Nanobody substitutions against the VAC14 homolog

The nanobody covers a largely helical surface of the VAC14 homolog from Bilateria, where a nonpolar patch lies among charged side chains. The target chain shown may be a single domain of the protein. All structures and effects on binding described here come from computer prediction, not from experiment.

Target sequence: MSDKDYSPLSSACVRALSDKLYDKRKAAALEIEKMVKDFAAVNNQEQISRLIRVLEEFAMSHNPHTRKGGLIGLAAVAIGLGTRVWHSLFC

Starting nanobody: QVQLQESGGGLVQAGGSLRLSCVASGRDISIYYTVWFRQAPGKERKFVAAIYGDDTVYAESVKGRFTISRDNAKNTVHLQMNSLKPEDTAVYYCHSKIFGSGEHYWGKGTQVTVSS

In silico complex, binder last:
């Protein structure tokens, strides 16, 4: 089994992202949006890129709640980055 | 090589509806992560909606009015846009990516204009 490091996401955020309830997943996504805005404000591109890789891994998970969490998390990154950075990270 | 082609844009009055389509061609892709973005004149591109498998996500400004869906038989993603408002005026782009791969694709965009 590989060791999993979901930094910069906290374990609480990961659990909320994978929750069966949409409202809990949305609350976690809003936290991710804020986190991304904070990273962008200090030009921490390394942490933004790591966050995206973690969320893409979640979107490919065998666990359906984790897949839902990955997708809403990626949407939150898109919203938090605003449009200028989004294009370069996904092109 | 995958290519994306958007269609369905046009001019519509406020309160009206449009249905956008994003058709993928090329390789057989069973799992696309597909996102609709929009870009208003003089503004930056903004997230609208995304779909992967059965899961969907919407920007708050469009939730309840827009529906993203997938037609696997036609390798097409749709964006049904209802109750349109002038602030929805933008070029709408589709973007698709295969997770775990560096492959990603953009359409050329389709214009949506909502008059008051």
């Amino acid at each position: 089994m590989s060791d999993k490091d979901y930094s910069p996401l906290s374990s609480a955020c990961v659990r909320a992202l994978s929750d069966k309830l949409y409202d809990k997943r949305k609350a976690a996504a809003l936290e991710i949006e804020k986190m991304v805005k904070d990273f962008a404000a200090v030009n921490n591109q390394e942490q933004i890129s790591r966050l995206i890789r973690v969320l893409e891994e979640f979107a490919m998970s065998h666990n359906p709640h984790t897949r839902k969490g990955g997708l809403i998390g990626l949407a939150a990154v898109a919203i938090g980055l605003g449009t200028r950075v989004w294009h370069s990270l996904f092109c | 090589q995958v290519q994306l082609q958007e269609s369905g844009g046009g001019l519509v009055q406020a309160g009206g509806s449009l249905r956008l389509s994003c058709v993928a061609s090329g390789r057989d892709i069973s799992i696309y992560y597909t996102v609709w973005f929009r870009q208003a004149p003089g503004k930056e591109r903004k997230f609208v909606a995304a779909i992967y498998g059965d899961d969907t996500v919407y920007a708050e400004s469009v939730k309840g009015r827009f529906t993203i869906s997938r037609d696997n038989a036609k390798n097409t993603v749709h964006l049904q846009m209802n109750s349109l408002k002038p602030e929805d005026t933008a070029v709408y782009y589709c973007h698709s990516k295969i997770f775990g791969s560096g492959e990603h694709y953009w359409g050329k965009g389709t214009q949506v204009t909502v008059s008051s």

Residues are numbered sequentially along each chain, without an antibody numbering scheme. At the outset, binder Y33, F47, Y52, V57 and F99 cover nonpolar target residues, including L71, L74 and A75. Binder K97 pairs with target E56, and binder D55 with target K68. Each candidate is built from the running best and compared with it, beginning with the starting nanobody.

What does Y52→F + F99→Q, in CDR2 and CDR3, do?

Result: Predicted affinity decreases. Binder F52 keeps the tyrosine's contact with target L71 and adds target A59 and M60. However, Q99 has no stable contact, where F99 lay against target E56, A59, M60 and L74. Losing that ring plausibly outweighs the gains, though the substitutions are not separated.

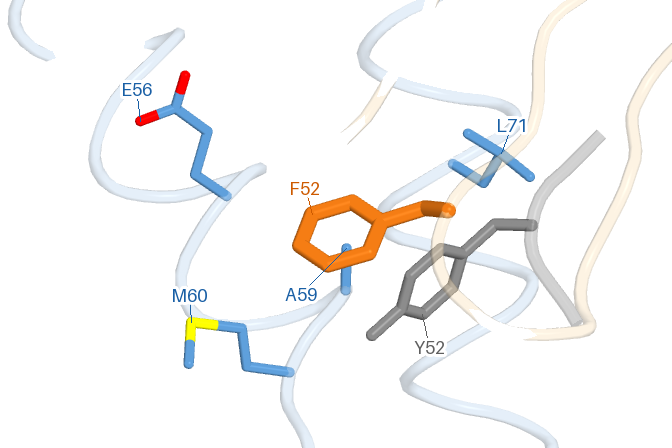
Y52→F with target E56, A59, M60 and L71; close-ups show the old side chain in gray, the new in orange and target residues in blue. Only one of the repeated predictions is pictured each time, with dashes for its possible hydrogen bonds; some don't hold up in repeat predictions, and the text doesn't count them.

How does H95→W, at the base of CDR3, fare?

Result: This candidate is a better predicted binder. The histidine had no lasting hold on the target, whereas the larger tryptophan reaches target W86 and F90, probably burying more aromatic surface. Binder Y33 also gains a hydrogen bond to target E56. H95→W is carried forward.

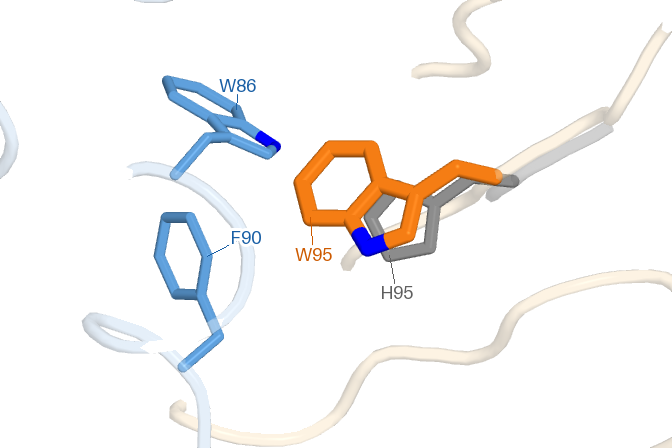
H95→W with target W86 and F90.

What follows from Y52→L + G102→V, in CDR2 and CDR3?

Result: Computed binding is about the same. Binder L52 retains target L71 and adds A59, while V102 rests on target F90, which glycine only grazed. Elsewhere, binder R45 loses target T83, and binder E44 comes near the like charge of target E33. Gains and losses may cancel, and neither substitution is kept.

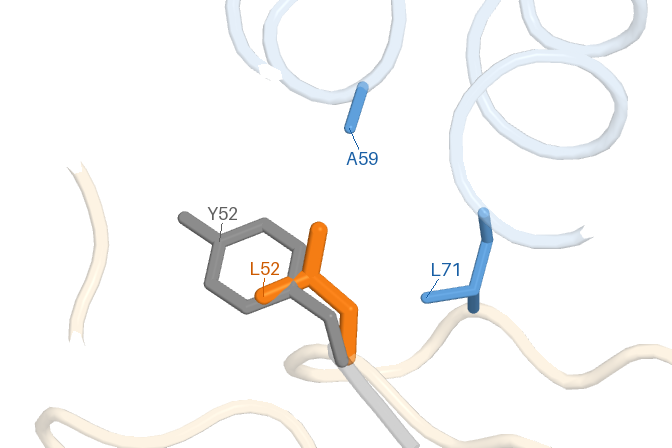
Y52→L with target A59 and L71.

What about Y52→S + G102→N at the same positions?

Result: Predicted affinity increases. Binder S52 still touches target L71, while N102 makes no lasting contact. The nanobody shifts, bringing its V35 against target A75 and its F37 against A75 and I79, while its R45 leaves target T83. A smaller residue at 52 may permit this seating, but neither substitution is tested alone. Both join the running best.

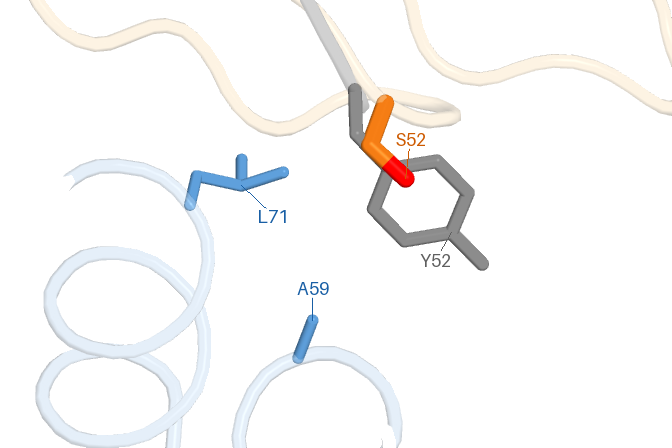
Y52→S with target A59 and L71.

What is the effect of V57→T in CDR2?

Result: Predicted affinity is essentially unchanged. Valine touched target K68, L71 and I72, and the similarly shaped but more polar threonine keeps only K68. Binder F47 picks up target I72, and the backbone of binder T56 hydrogen-bonds to target K68, which may compensate. The running best retains valine.

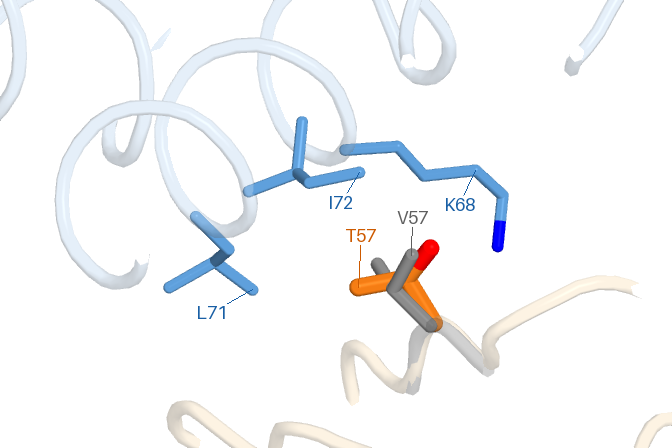
V57→T with target K68, L71 and I72.

How does V57→Y + N102→T, in CDR2 and CDR3, compare?

Result: Computed binding stays roughly level. Binder Y57 trades target K68 and L71 for A75 while keeping I72, and T102 just brushes target F90. In a shifted pose, binder R45 gains target T83 but binder Y33 loses packing against target E56 and L71. This looks like an even exchange, and it is not adopted.

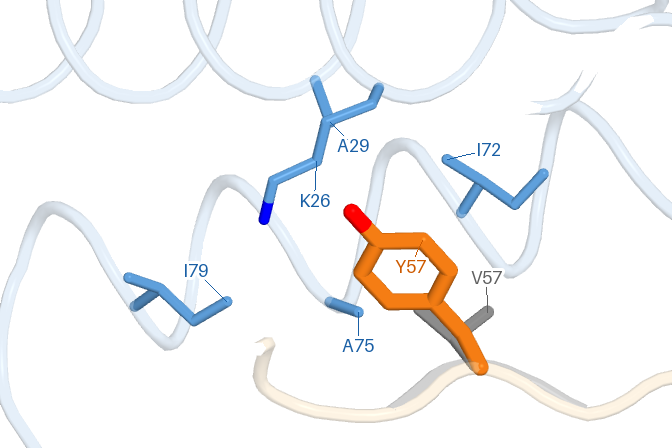
V57→Y, with the old binder laid onto the new pose, near target I72, A75 and I79.

What happens with S52→Y + W95→H, which restores the starting residues at both positions?

Result: Predicted affinity decreases sharply. Binder Y52 touches target L71, as serine did. W95, which lay against target A78 in the running best, gives way to a histidine that touches and hydrogen-bonds to target W86. The pose moves, and binder Y33 loses packing against target E56 and L71. The drop fits the earlier benefit of tryptophan, although position 52 may share responsibility.

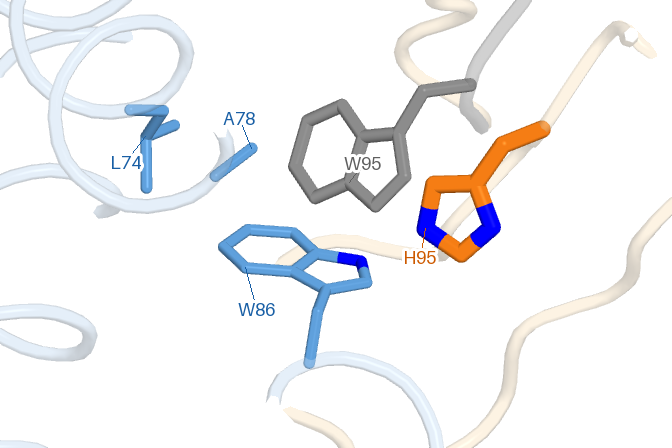
W95→H with target L74, A78 and W86.

What does G53→A do in CDR2?

Result: Computed binding hardly changes. Neither residue holds a contact with the target. The nanobody nevertheless shifts, its R45 gaining target T83 as its V35 and F37 leave target A75. The added methyl group seems tolerated, but glycine stays.

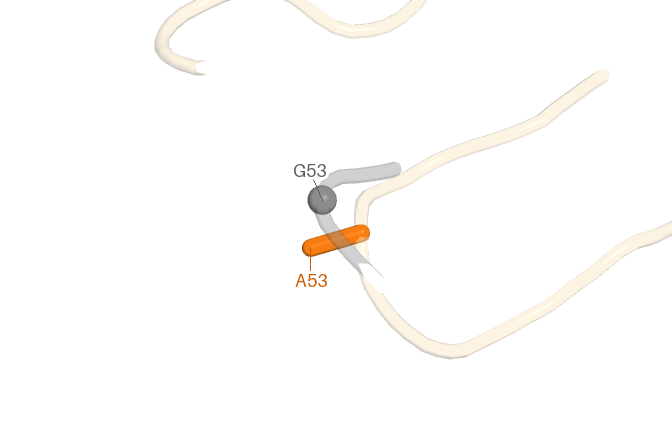
G53→A, with no target residue close enough to be drawn.

How does Y33→S + K97→R, in CDR1 and CDR3, turn out?

Result: This is a far poorer predicted binder. Binder Y33 had lain against target E56, L71 and L74 and hydrogen-bonded to E56, which also formed a salt bridge with binder K97. The candidate cannot be placed reliably, so its contacts are unknown. Both substitutions alter partners of target E56, and either could be responsible.

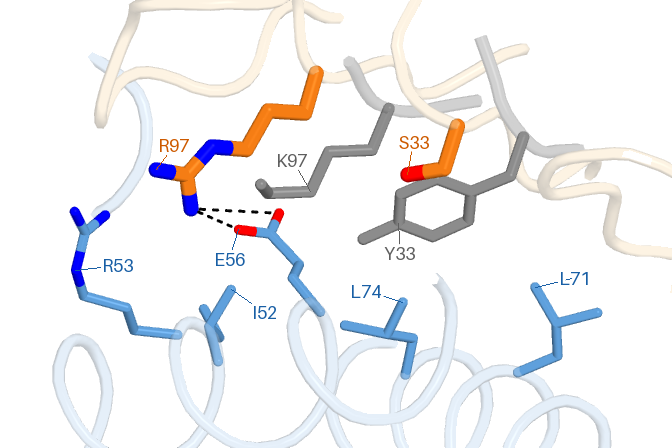
Y33→S + K97→R with target I52, R53, E56, L71 and L74.

What does Y33→D do on its own?

Result: It is predicted to impair binding severely. Again, no dependable binding arrangement emerges. Aspartate would remove the ring that covered target L71 and L74 and put a negative charge near target E56, both likely to be costly.

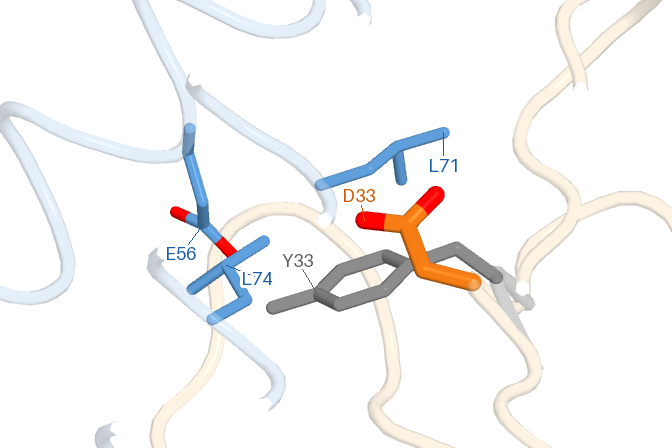
Y33→D with target E56, L71 and L74.

What about Y33→N + T56→D, in CDR1 and CDR2?

Result: Computed binding goes down steeply. Binder N33 maintains none of the tyrosine's contacts. The backbone of binder D56 hydrogen-bonds to target K68, which threonine scarcely reached, and binder W95 gains target L74. These additions apparently cannot make up for a small polar residue beside the target's leucines, though T56→D is not assessed separately.

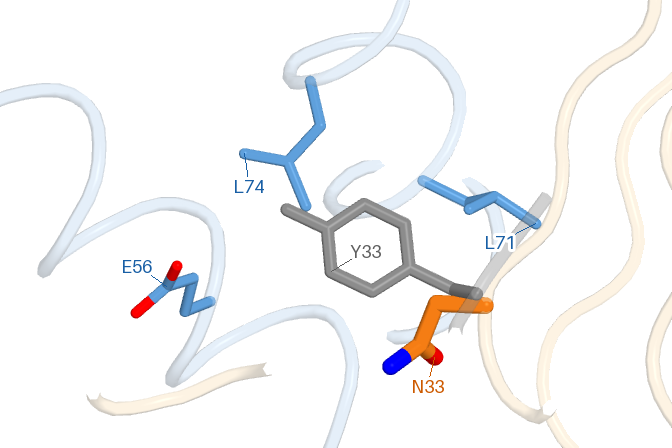
Y33→N with target E56, L71 and L74.

How does Y33→I compare?

Result: Predicted affinity holds about steady. Isoleucine gives up the hydrogen bond and packing with target E56 but still covers target L71 and L74. This suggests that nonpolar contact matters more at binder position 33 than the hydrogen bond does. Tyrosine remains in the running best.

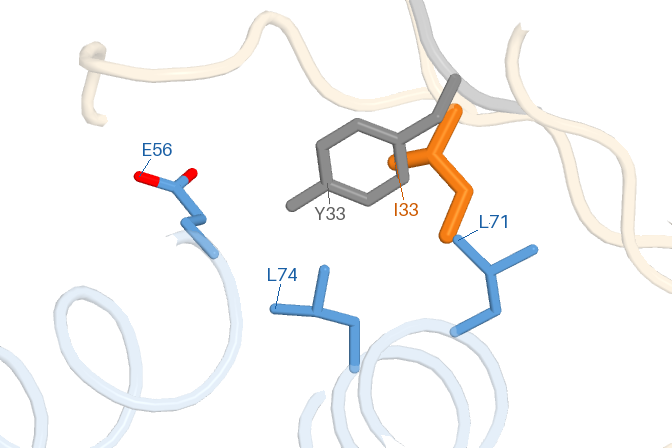
Y33→I with target E56, L71 and L74.

What comes of D55→A + F99→W, in CDR2 and CDR3?

Result: Predicted affinity decreases greatly. Binder D55, paired with target R67 in the running best, loses that salt bridge on becoming alanine, which touches target R67 and K68. W99 meets target E56, A59 and M60, just as phenylalanine did. The pose shifts, pulling binder F37 off target A75 and I79. The larger ring may fit poorly, but the contacts do not single out a cause.

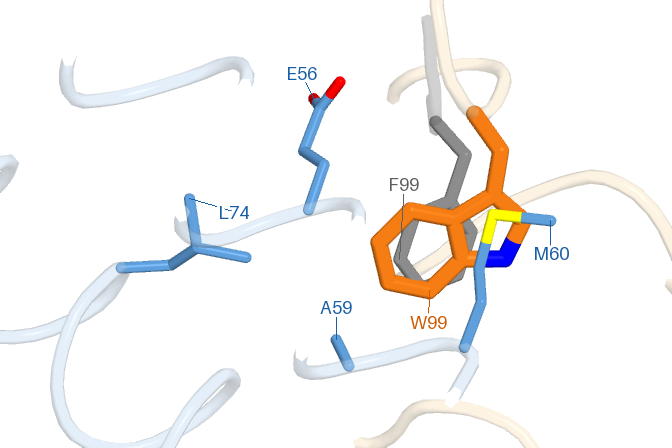
F99→W with target E56, A59, M60 and L74.

What is the effect of I98→W + F99→L, both in CDR3?

Result: The pair is predicted to impair binding considerably. Binder position 98 only skims target E56 with either side chain. L99 keeps target M60 but loses E56 and A59, and binder Y33 loses its hydrogen bond to target E56. Leucine may cover this surface less well than phenylalanine, though the bulky W98 could also disturb the loop.

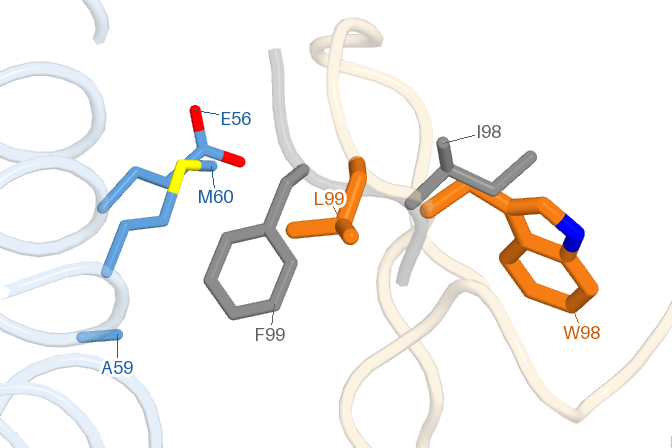
I98→W + F99→L with target E56, A59 and M60.

How does Y33→F + G100→A, in CDR1 and CDR3, fare?

Result: The candidate is a much poorer predicted binder. Its position on the target is too uncertain to assign contacts. Phenylalanine lacks the hydroxyl of binder Y33, and alanine replaces a glycine whose backbone hydrogen-bonded to target E56. Since isoleucine was tolerated at 33 without a hydroxyl, suspicion falls on G100→A, which may restrict the loop, but this is unproven.

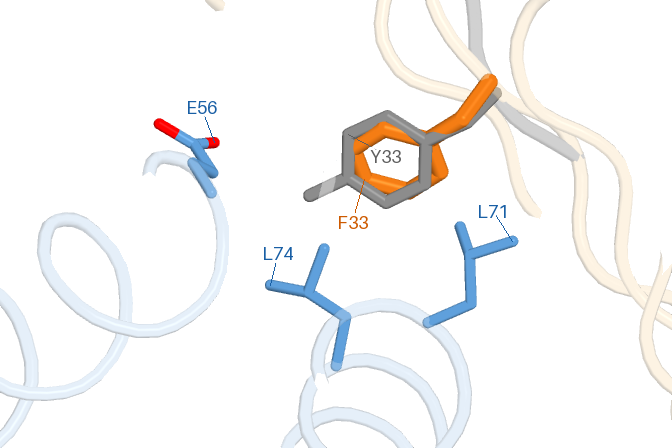
Y33→F with target E56, L71 and L74.

What does A50→R do at the edge of CDR2?

Result: Computed binding goes down by a wide margin. The binder's alanine sat just within reach of target L71, and with arginine no reliable complex is modelled. A long, positive side chain probably lacks room here and would also lie near target R67 and K68.

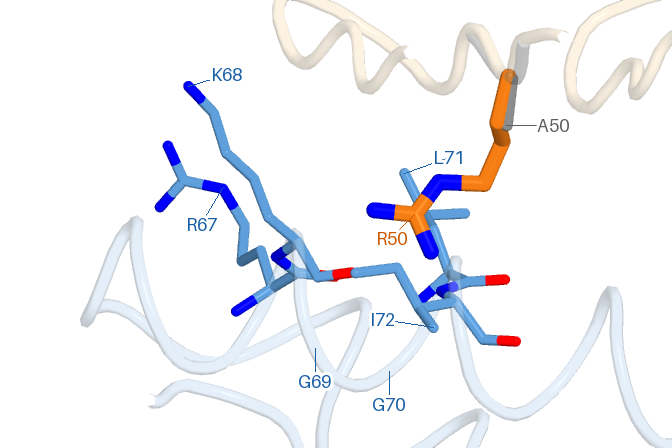
A50→R, laid onto the earlier design's pose, with target R67, K68, L71 and I72.

What follows from D55→A + V57→T, both in CDR2?

Result: The pair is predicted to improve binding. Binder A55 touches target R67 and K68 in place of the salt bridge to R67, and T57 keeps target L71 and I72 while releasing K68. The nanobody shifts so that its F37 and R45 meet target T83, with a backbone hydrogen bond from R45. Similar shifts appeared earlier without benefit, so the contacts do not fully explain the gain. Because V57→T alone was neutral, D55→A seems to contribute, at least alongside threonine. Both are carried forward.

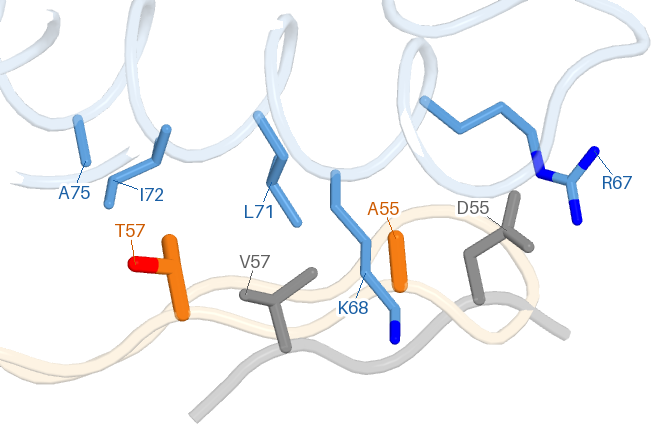
D55→A + V57→T with target R67, K68, L71, I72 and A75.

What happens with K97→R alone in CDR3?

Result: Predicted affinity decreases markedly. Arginine preserves the lysine's salt bridge to target E56 and its contact with target F90, while binder N102 loses the contact with F90 that it has in the running best. So small a difference hardly explains the drop, though arginine's broader tip may fit less well.

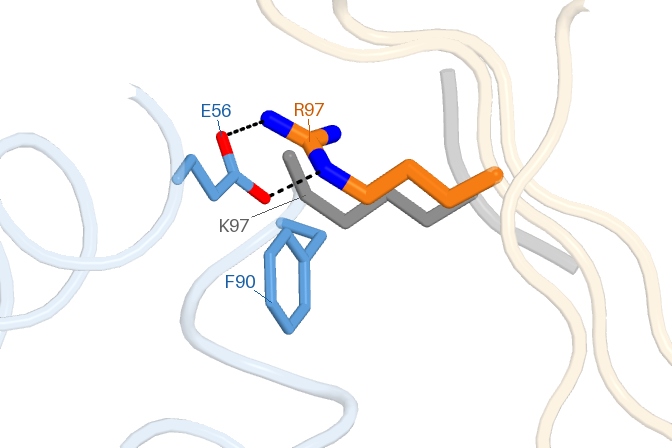
K97→R with target E56 and F90.

How does Y32→L + I98→P, in CDR1 and CDR3, turn out?

Result: Computed binding goes down. Binder position 32 has no persistent contact before or after, P98 loses the isoleucine's faint touch on target E56, and binder A55 leaves target R67. The contacts explain little, so altered loop shape, perhaps from proline, is a possible cause.

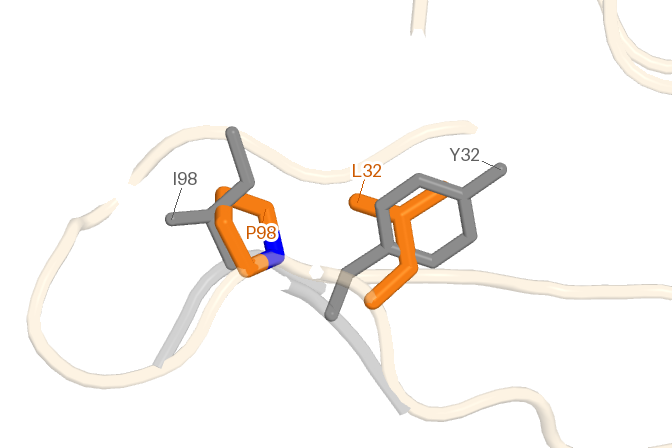
Y32→L + I98→P, with no target residue close enough to be drawn.

The best design overall carries Y52→S + D55→A + V57→T + H95→W + G102→N. It is a far better predicted binder than the starting nanobody, and its interface is modelled with confidence.

Final nanobody: QVQLQESGGGLVQAGGSLRLSCVASGRDISIYYTVWFRQAPGKERKFVAAISGDATTYAESVKGRFTISRDNAKNTVHLQMNSLKPEDTAVYYCWSKIFGSNEHYWGKGTQVTVSS

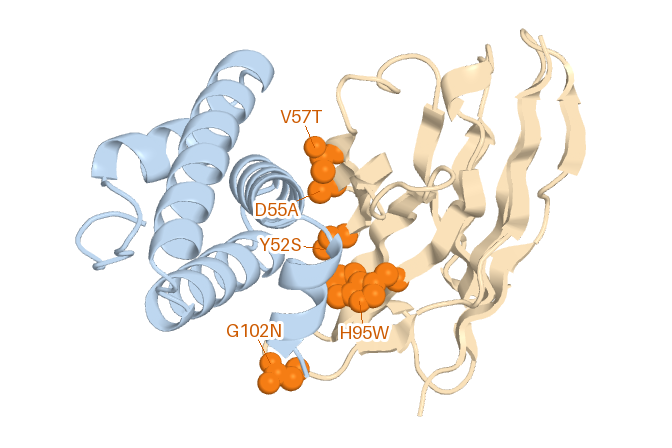
The whole final complex, with the target in pale blue, the binder in pale orange and side chains that differ from the start as orange spheres.

What does this target want from a binder?

The predictions favor nonpolar coverage of its helices, with closely fitted partners around target E56. Binder position 33 does well with tyrosine or isoleucine against target L74, and position 95 with tryptophan, which in the final design meets target W86 and F90. Lysine is preferred at binder 97 for the salt bridge to target E56. F99, against target A59 and M60, and G100 look worth preserving, although each was changed only alongside another substitution.

In CDR2, the predictions favor compact residues, with binder A50, S52, A55 and T57 facing the stretch from target R67 to I72. The framework contributes too: binder F47 covers target A75 and I79, binder F37, R45 and W106 meet target T83, and binder E60 pairs with target K26.

The computed results argue against small polar or acidic residues at binder position 33 and against arginine at 50 or 97, even where a salt bridge survives.